# Antibody Fv binding to a DUF5615 protein

The target is a DUF5615 domain-containing protein from Pseudomonadota, possibly one domain of a longer chain. The site is mostly helical, with arginines beside exposed hydrophobic side chains.

Target sequence: MKLLLDENLSRRLVPFLQHAYPGTSQVVLLGLESASDREVWQKAKDDGYVIVTRDADFQELSLVWGQPPKVVRLRTLNQTRAATLKVLLDHRELIVESLVTHGLASVEIIP

Starting Fv: VH: QVQLQESGPGLVKPSETLSLTCTVSGFSISGQEMHWVRQAPGKGLEWLGVINSLGFTYYNTPFTSRLTISVDTSKNQFSLKLSSVTAADTAVYYCARLDLADNMHWGQGTLVTVSS VL: EIVLTQSPDFQSVTPKEKVTITCRASQSVGKDLHWYQQKPDQSPKLLIKHATQLLSGIPSRFSGSGSGTDFTLTINSLEAEDAATYYCQQDYDLPFTFGQGTKLEIK

Backbone model:
């Protein structure tokens, strides 16, 4: 499972996520810093990314356009780089179970 | 304002442990991404390892068995230990800090010579 | 491990001339490629981050371009103080790596 981190998530997470989520990237690292949500959606679909975001916009797109891509929404209160990294590492099994095993289009990680 | 200063013995004997300290002034090291880099005389830059803002460490592949990077927040210091040194470990050792704007700040470096 | 290969290894350049240094990554690093300048007996100095973003205080004659695997550092009108060794560096994937360096000298 490879992640595409939304613009609001730090690119500094990428190297520390590679072991758990090989091939993970971030919208700025793919040259998508000026891209619309539709363009990011299409890139994630074409290249097999799971979108990681903090807002509802990509979940709403999932309802309208359907999966793929799948979406992880982070609703945790602590938004520091350290806390965000910990959330993604600690919840990997839950994310894989929800999106792959149960085939859900999205999962929310809540505090 | 923020200064990084490497310190340690300038001479280390083969097979012993090289031990360096990076002292940070003007800034708390808690939650910082800190790097160690070295440069053998007349050679290029070699990345050694990192301790990230969560406290995870990662060491470059050739050093995984010999390198330890640690933090002491009570002393505002980062440390490097490299065991079983040889002449090939003779280099200038730099500590470096990545700030929140993704700018890298470097210490002055300290030369360590491995010689009998 | 991502290998960065710089070209050329060495270049002797007349002042005011344009200098181009390339960095090729063994696999895509997106835009997570940075350029450093190092003068003799000095620490490395970050010039350009994220392939194209010039740091504050760096002269505008320096520019960077590229993404993925092929990157370029350009000095549009070389000054005497630009004599140094230049390194590319990636922090897309662990271990982080440097290119082998490009030494610029003034003719």
């Amino acid at each position: 499972m490879k992640l595409l981190l939304d613009e609001n998530l730090s690119r500094r997470l990428v190297p520390f996520l590679q072991h758990a989520y090989p091939g993970t990237s971030q919208v700025v690292l793919l040259g998508l810093e000026s891209a619309s949500d539709r363009e990011v959606w299409q890139k994630a679909k074409d290249d097999g990314y799971v979108i990681v975001t903090r807002d509802a916009d990509f979940q709403e797109l999932s309802l309208v356009w359907g999966q793929p891509p799948k979406v992880v929404r982070l609703r945790t209160l602590n938004q520091t780089r350290a806390a965000t990294l910990k959330v993604l590492l600690d919840h990997r099994e839950l994310i894989v179970e929800s999106l792959v095993t149960h085939g859900l289009a999205s999962v929310e990680i809540i505090p | 304002q923020v200064q990084l200063q490497e310190s340690g013995p300038g001479l280390v004997k083969p097979s012993e442990t090289l031990s360096l300290t990076c002292t940070v002034s003007g800034f708390s090291i808690s939650g910082q991404e800190m790097h160690w880099v070295r440069q053998a005389p007349g050679k290029g830059l070699e990345w050694l390892g990192v301790i990230n803002s969560l406290g995870f460490t990662y060491y470059n592949t050739p050093f995984t068995s010999r390198l330890t990077i640690s933090v002491d927040t009570s002393k505002n210091q980062f440390s490097l230990k490299l065991s079983s040194v040889t002449a090939a470990d003779t280099a200038v050792y730099y500590c470096a800090r990545l700030d929140l704007a993704d700018n890298m700040h470097w210490g002055q470096g300290t030369l360590v010579t491995v010689s009998s | 491990e991502i290998v960065l290969t710089q070209s050329p290894d060495f270049q002797s350049v007349t002042p005011k001339e344009k200098v181009t240094i390339t960095c090729r990554a063994s696999q895509s690093v997106g835009k997570d490629l940075h350029w450093y300048q190092q003068k003799p007996d000095q620490s490395p100095k970050l010039l350009i981050k994220h392939a194209t973003q010039l740091l504050s205080g760096i002269p505008s004659r320096f520019s960077g371009s590229g993404s993925g695997t092929d990157f370029t550092l350009t000095i549009n009108s070389l000054e005497a103080e630009d004599a140094a060794t230049y390194y590319c560096q990636q922090d897309y994937d662990l271990p982080f790596t440097f290119g082998q360096g490009t030494k610029l000298e003034i003719k």

All structures and binding effects described here are computed, and none is measured. Numbering runs sequentially along each chain rather than following an antibody scheme. Binder residues are labelled VH or VL, and unlabelled residues belong to the target. Each mutant is compared with its parent, the best design so far.

## Around Arg11 and the VL loops

Combining VH Asp102 to Leu, VL Lys31 to Glu and VL His34 to Ala is computed to be unfavorable, so the parent stays. VH Asp102 forms salt bridges with Arg11 and Arg81, whereas the two VL residues make little or no contact. The mutant has no reliable pose. Losing the carboxylate is a plausible cause, but that mutation is not isolated.

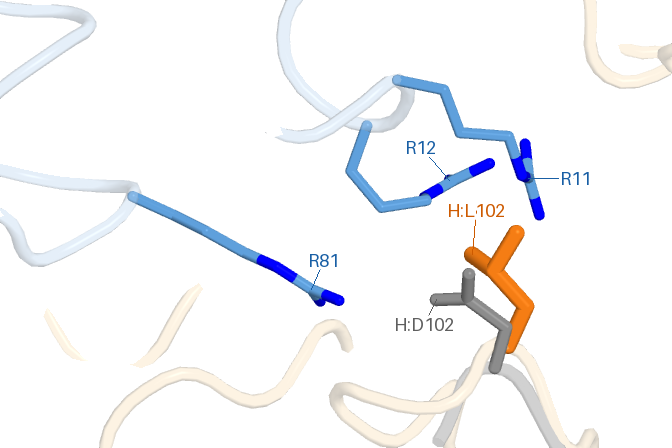
VH Asp102 to Leu on the parent's pose, with the old side chain gray, the new one orange, and target Arg11, Arg12 and Arg81 blue. Here and below, any dashes link polar atoms that lie close in one sampled model; the description keeps to bonds found in a majority of the models.

VL Tyr92 to Phe is predicted to be tolerated, without gain, and is not kept. The tyrosine rests against Val14 and hydrogen-bonds to the Thr24 backbone. Phenylalanine lacks the hydroxyl and, in a shifted pose, meets Arg11, Val28 and Leu29. VH Tyr58 gains contact with Pro15 and Phe16 while VH Glu33 loses its Arg12 salt bridge, so gains and losses may cancel.

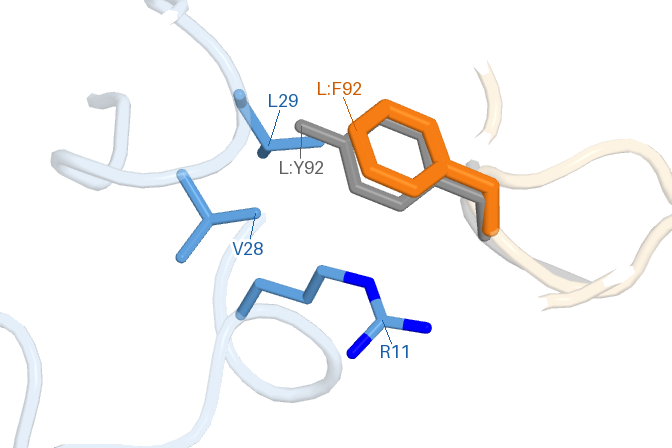
VL Tyr92 to Phe near target Arg11, Val28 and Leu29, with the parent laid onto the new pose.

With VL Gly30 to Met, VL Lys31 to Leu, VL His50 to Tyr and VL Tyr92 to Phe, the mutant is expected to be a stronger binder and becomes the parent. VL positions 30 and 31 previously only graze Leu29. Now the methionine reaches Ser25 and Leu30, and the leucine lies against Leu29. VL Tyr50 contacts Arg11 and Leu29 but lacks the histidine's hydrogen bond, and VL Phe92 meets Val14 and Gln18. Covering the exposed leucines probably helps, though the credit belongs to the set.

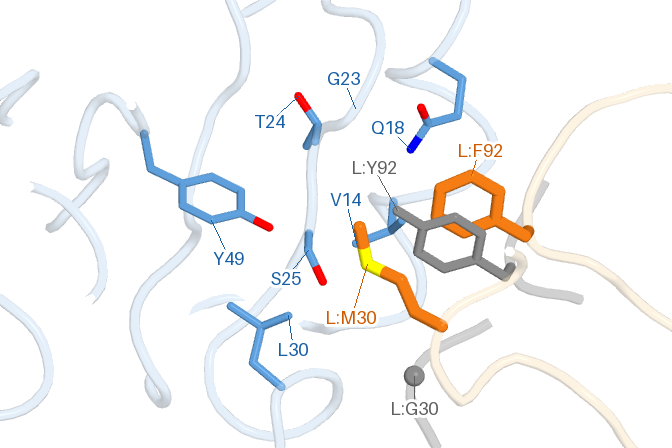
VL Tyr92 to Phe and VL Gly30 to Met, with target Val14, Gln18, Thr24, Ser25 and Leu30.

VH Asp102 to Ser, together with VL Leu31 to Arg, VL Phe92 to Val and VL Asp93 to Asn, is predicted to be severely damaging and is dropped. The parent's residues pair with Arg11 and Arg81 and cover Leu29, Val14 and Gln18. No dependable pose emerges, but removing two acids and adding an arginine may suit this arginine-rich site poorly.

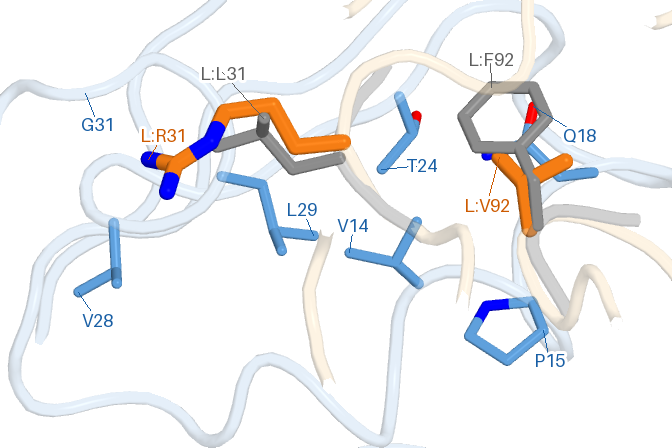
VL Phe92 to Val and VL Leu31 to Arg on the parent's pose, near target Val14, Gln18 and Leu29.

## Arg12, Phe16 and the helix around Ala82

VH Leu98 to Pro is computed to be favorable and is carried forward. Both residues sit against Arg12 from CDR-H3, so the differences lie elsewhere. VH His35 gains a hydrogen bond to Arg12, VH Asn52 moves from Phe16 to Ala82, and VH Leu54 trades Leu85 for Ala83. Proline restricts the backbone and may hold the loop in a useful shape.

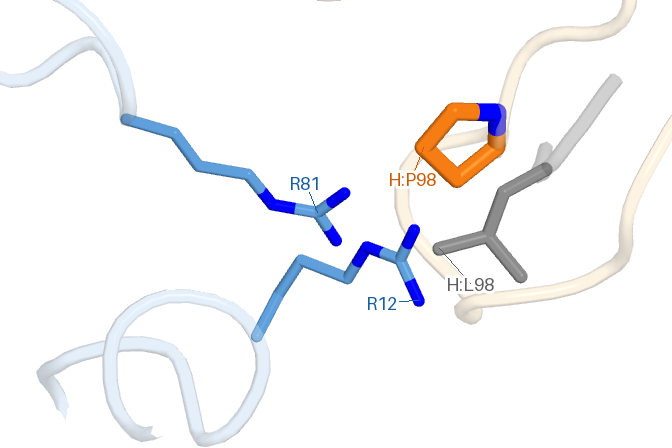
VH Leu98 to Pro, with target Arg12 and Arg81.

The mutant with VH Gln32 to His, VH Leu54 to Arg and VH Tyr58 to Phe is expected to be a much weaker binder and is set aside. In the parent, VH Leu54 lies along Ala82, Ala83 and Lys86, VH Tyr58 touches His19, and VH Gln32 has no consistent partner. An arginine beside Lys86 could be repelled, although there is no trustworthy pose to check this against.

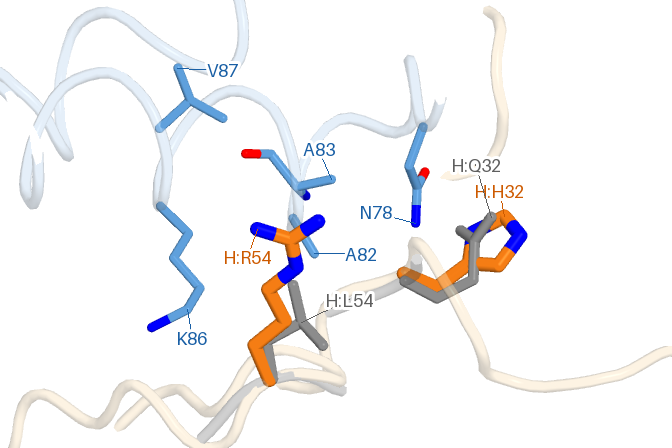
VH Leu54 to Arg and VH Gln32 to His on the parent's pose, near target Ala82, Ala83 and Lys86.

Making VH Tyr58 to Met, VH Asp99 to Arg, VL Asp32 to Thr and VL Phe96 to Val together is computed to be highly unfavorable, and the parent stands. VL Phe96 normally covers Pro15 and Phe16, and VH Asp99 makes a backbone hydrogen bond with Arg81. The mutant cannot be placed with confidence. Reduced hydrophobic cover and a positive charge near Arg81 are both possible causes.

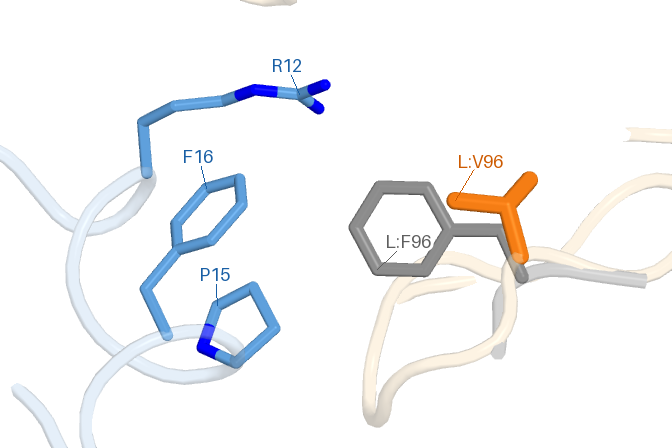
VL Phe96 to Val on the parent's pose, with target Arg12, Pro15 and Phe16.

VH Phe56 to Gly is predicted to be very damaging and is not adopted. This CDR-H2 ring nestles among Phe16, Leu85 and Leu89, and without it no convincing pose is found. This parent may rely on that packing, or may accommodate glycine's flexibility poorly.

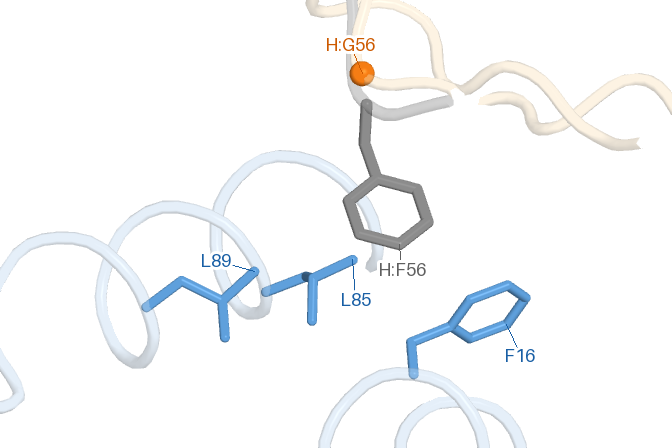
VH Phe56 to Gly on the parent's pose, with target Phe16, Leu85 and Leu89.

Together, VH Glu33 to Gln, VH Ser53 to Arg, VH Phe56 to Leu and VL Tyr50 to Leu are expected to give a far weaker binder, so none is kept. The set removes the charge that pairs with Arg12, puts a long cation where serine only brushes Ala82, and replaces two contacting aromatic rings. The pose is uncertain, and these effects cannot be separated.

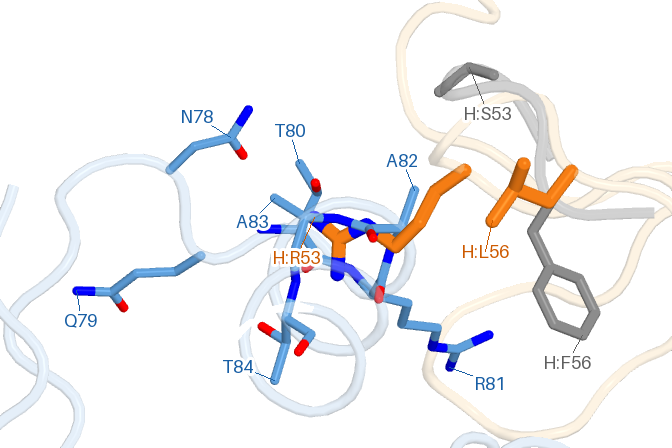
VH Phe56 to Leu and VH Ser53 to Arg on the parent's pose, beside target Asn78 through Thr84.

## The Leu29 patch and the flanking arginines

Reverting VL Tyr50 to His is computed to be unfavorable, so the parent keeps tyrosine. Either ring contacts Arg11 and Leu29, and the local contacts do not explain the difference. Farther away, VH His35 loses its hydrogen bond to Arg12 and the CDR-H2 contacts rearrange.

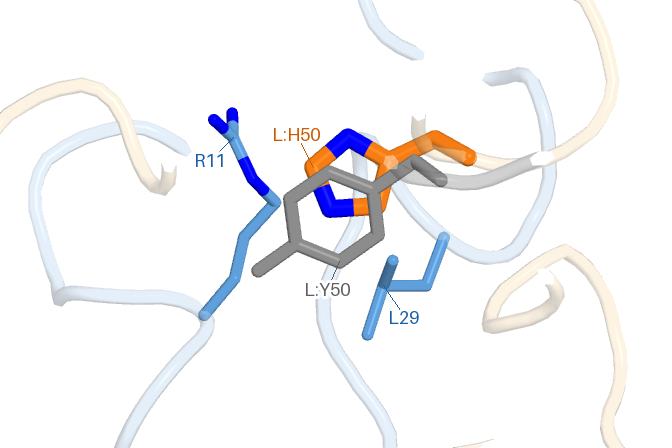
VL Tyr50 to His, with target Arg11 and Leu29.

The combination of VH Phe56 to Gly, VL Asp32 to Gly and VL Tyr50 to His is predicted to be highly advantageous and becomes the parent. VH Gly56 gives up the ring's contacts, and VL Gly32, like the aspartate, only skims Leu29. VL His50 now hydrogen-bonds to Arg11 and touches Val28. The VH contacts elsewhere shift as they do with the histidine alone, so they do not explain the gain.

Two of these mutations are computed to be unfavorable singly, which shows how much context matters. VL Gly32 may give the histidine room to settle against Arg11, but it is never tested alone.

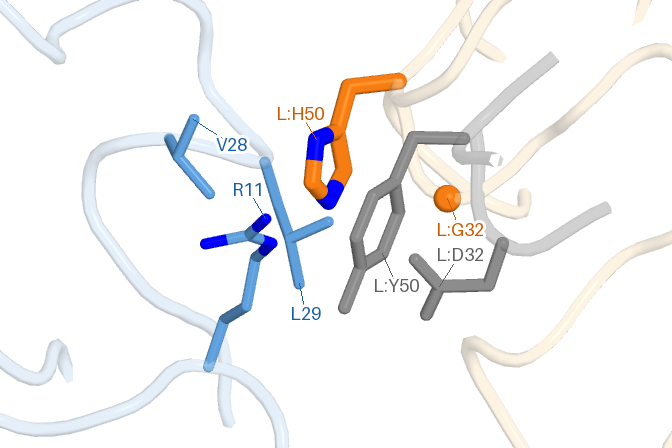
VL Tyr50 to His and VL Asp32 to Gly, with target Arg11, Val28 and Leu29.

A mutant carrying VH Glu33 to Asp, VH Asp99 to Tyr, VL Leu31 to Gln and VL Asp93 to Gly is expected to be a much weaker binder and is discarded. VH Asp33 still touches Phe16 but loses the Arg12 salt bridge, probably because it is shorter. The backbone hydrogen bonds from VH positions 99 and 100 to Arg81 also disappear, though VH Gln32 gains a bond to that arginine. VL Gln31 preserves the Leu29 contacts, which suggests that the trouble lies mainly in VH.

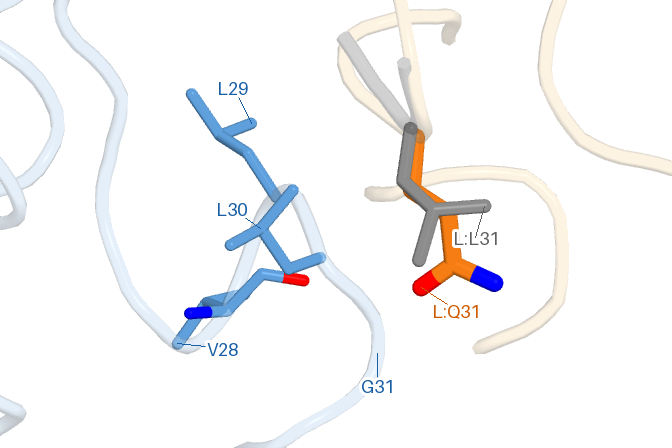
VL Leu31 to Gln, with target Val28, Leu29, Leu30 and Gly31.

VL Phe92 to Arg is computed to be neutral, leaving the parent in place. Phenylalanine contacts Val14 and Leu29, whereas arginine keeps Val14 and hydrogen-bonds to the Thr24 backbone, much as the starting tyrosine does. The polar bond may offset the lost packing.

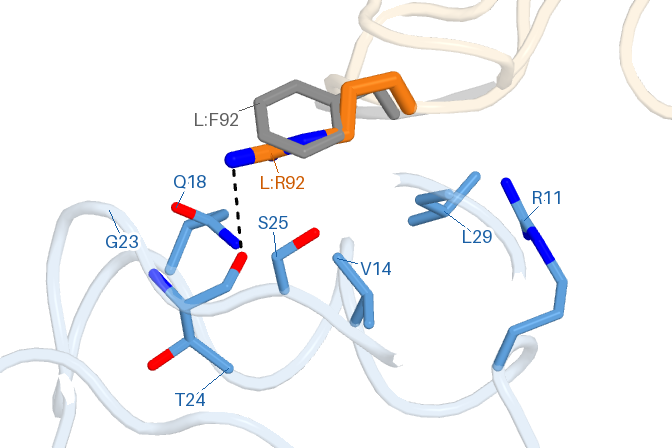
VL Phe92 to Arg, with target Val14, Thr24 and Leu29.

## CDR-H2 against Ala82 and Leu85

VH Ser53 to Ile, VH Tyr58 to Phe and VL Gly32 to Val are jointly predicted to be strongly damaging and are not retained. Isoleucine extends the serine's Ala82 contact to Arg81 and Leu85, phenylalanine stays on Phe16, and valine presses against Leu29. However, VH Asp99 loses its backbone bond to Arg81, VL Met30 leaves Leu29, and VL His50 leaves Val28. The added bulk may displace more useful interactions.

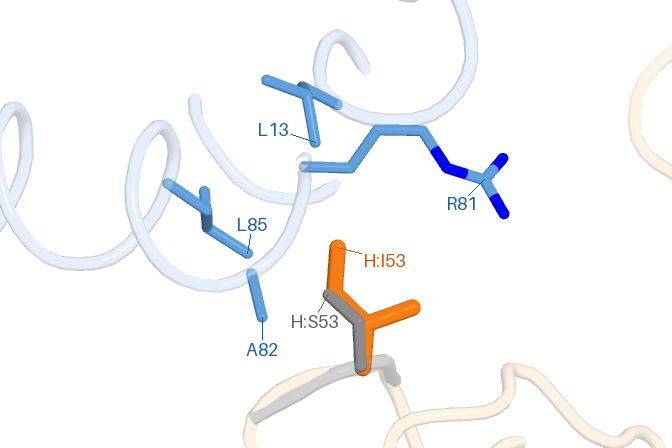
VH Ser53 to Ile, with target Leu13, Arg81, Ala82 and Leu85.

Introducing VH Glu33 to Tyr, VH Ser53 to Val and VH Ala101 to Tyr is computed to be very unfavorable, and the parent is unchanged. The set removes an acid paired with Arg12, adds a branched side chain beside Ala82, and enlarges a residue with no regular target contact. No reliable pose results, so lost charge pairing and crowding remain inferences.

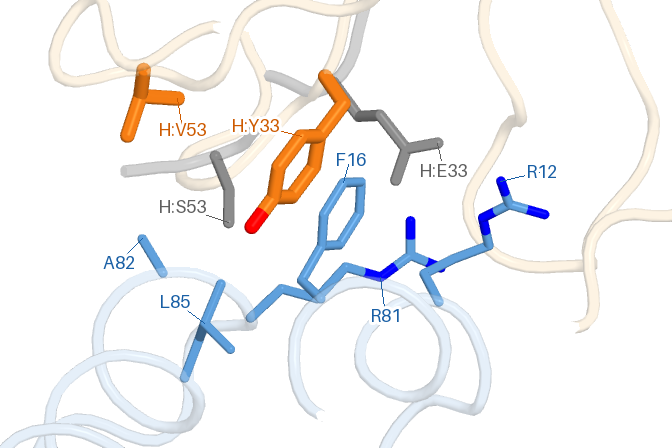
VH Glu33 to Tyr and VH Ser53 to Val on the parent's pose, near target Arg12, Phe16, Arg81 and Ala82.

## The whole interface

The best design carries VH Phe56 to Gly, VH Leu98 to Pro, VL Gly30 to Met, VL Lys31 to Leu, VL Asp32 to Gly and VL Tyr92 to Phe, with VL His50 restored. It is expected to be a far stronger binder than the starting Fv, and its interface is modelled with confidence.

Final Fv: VH: QVQLQESGPGLVKPSETLSLTCTVSGFSISGQEMHWVRQAPGKGLEWLGVINSLGGTYYNTPFTSRLTISVDTSKNQFSLKLSSVTAADTAVYYCARPDLADNMHWGQGTLVTVSS VL: EIVLTQSPDFQSVTPKEKVTITCRASQSVMLGLHWYQQKPDQSPKLLIKHATQLLSGIPSRFSGSGSGTDFTLTINSLEAEDAATYYCQQDFDLPFTFGQGTKLEIK

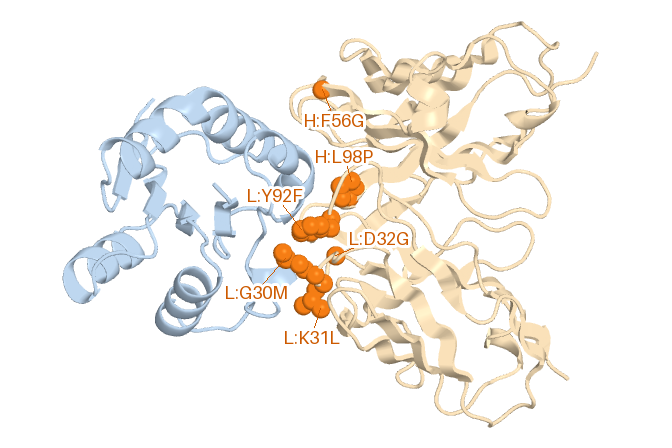
The final complex, with the target pale blue, the binder pale orange, and side chains that differ from the start as orange spheres.

The predictions favor acidic side chains facing the target's arginines. VH Glu33 and VL Asp91 pair with Arg12, and VH Asp102 pairs with both Arg11 and Arg12. They also favor proline at VH 98, in a loop that holds Arg81 through backbone hydrogen bonds at VH 99 and 100.

Around these charges, the favored design supplies hydrophobic cover: VL Met30 and VL Leu31 on the Leu29 patch, VL Leu94 and VL Phe96 around Pro15, VH Val50 and VH Tyr58 on Phe16, and VH Leu54 along Ala82, Leu85 and Lys86. VL position 92 accepts tyrosine, phenylalanine or arginine. VL His50 and VH Gly56 are favored as a set with VL Gly32, but not as single changes.

The predictions argue against removing or shortening the paired acids, adding positive charge near Arg81 and Lys86, and enlarging VH Ser53 or VL Gly32. Each of these cautions rests on mutants with several mutations, so it applies less certainly to any one residue.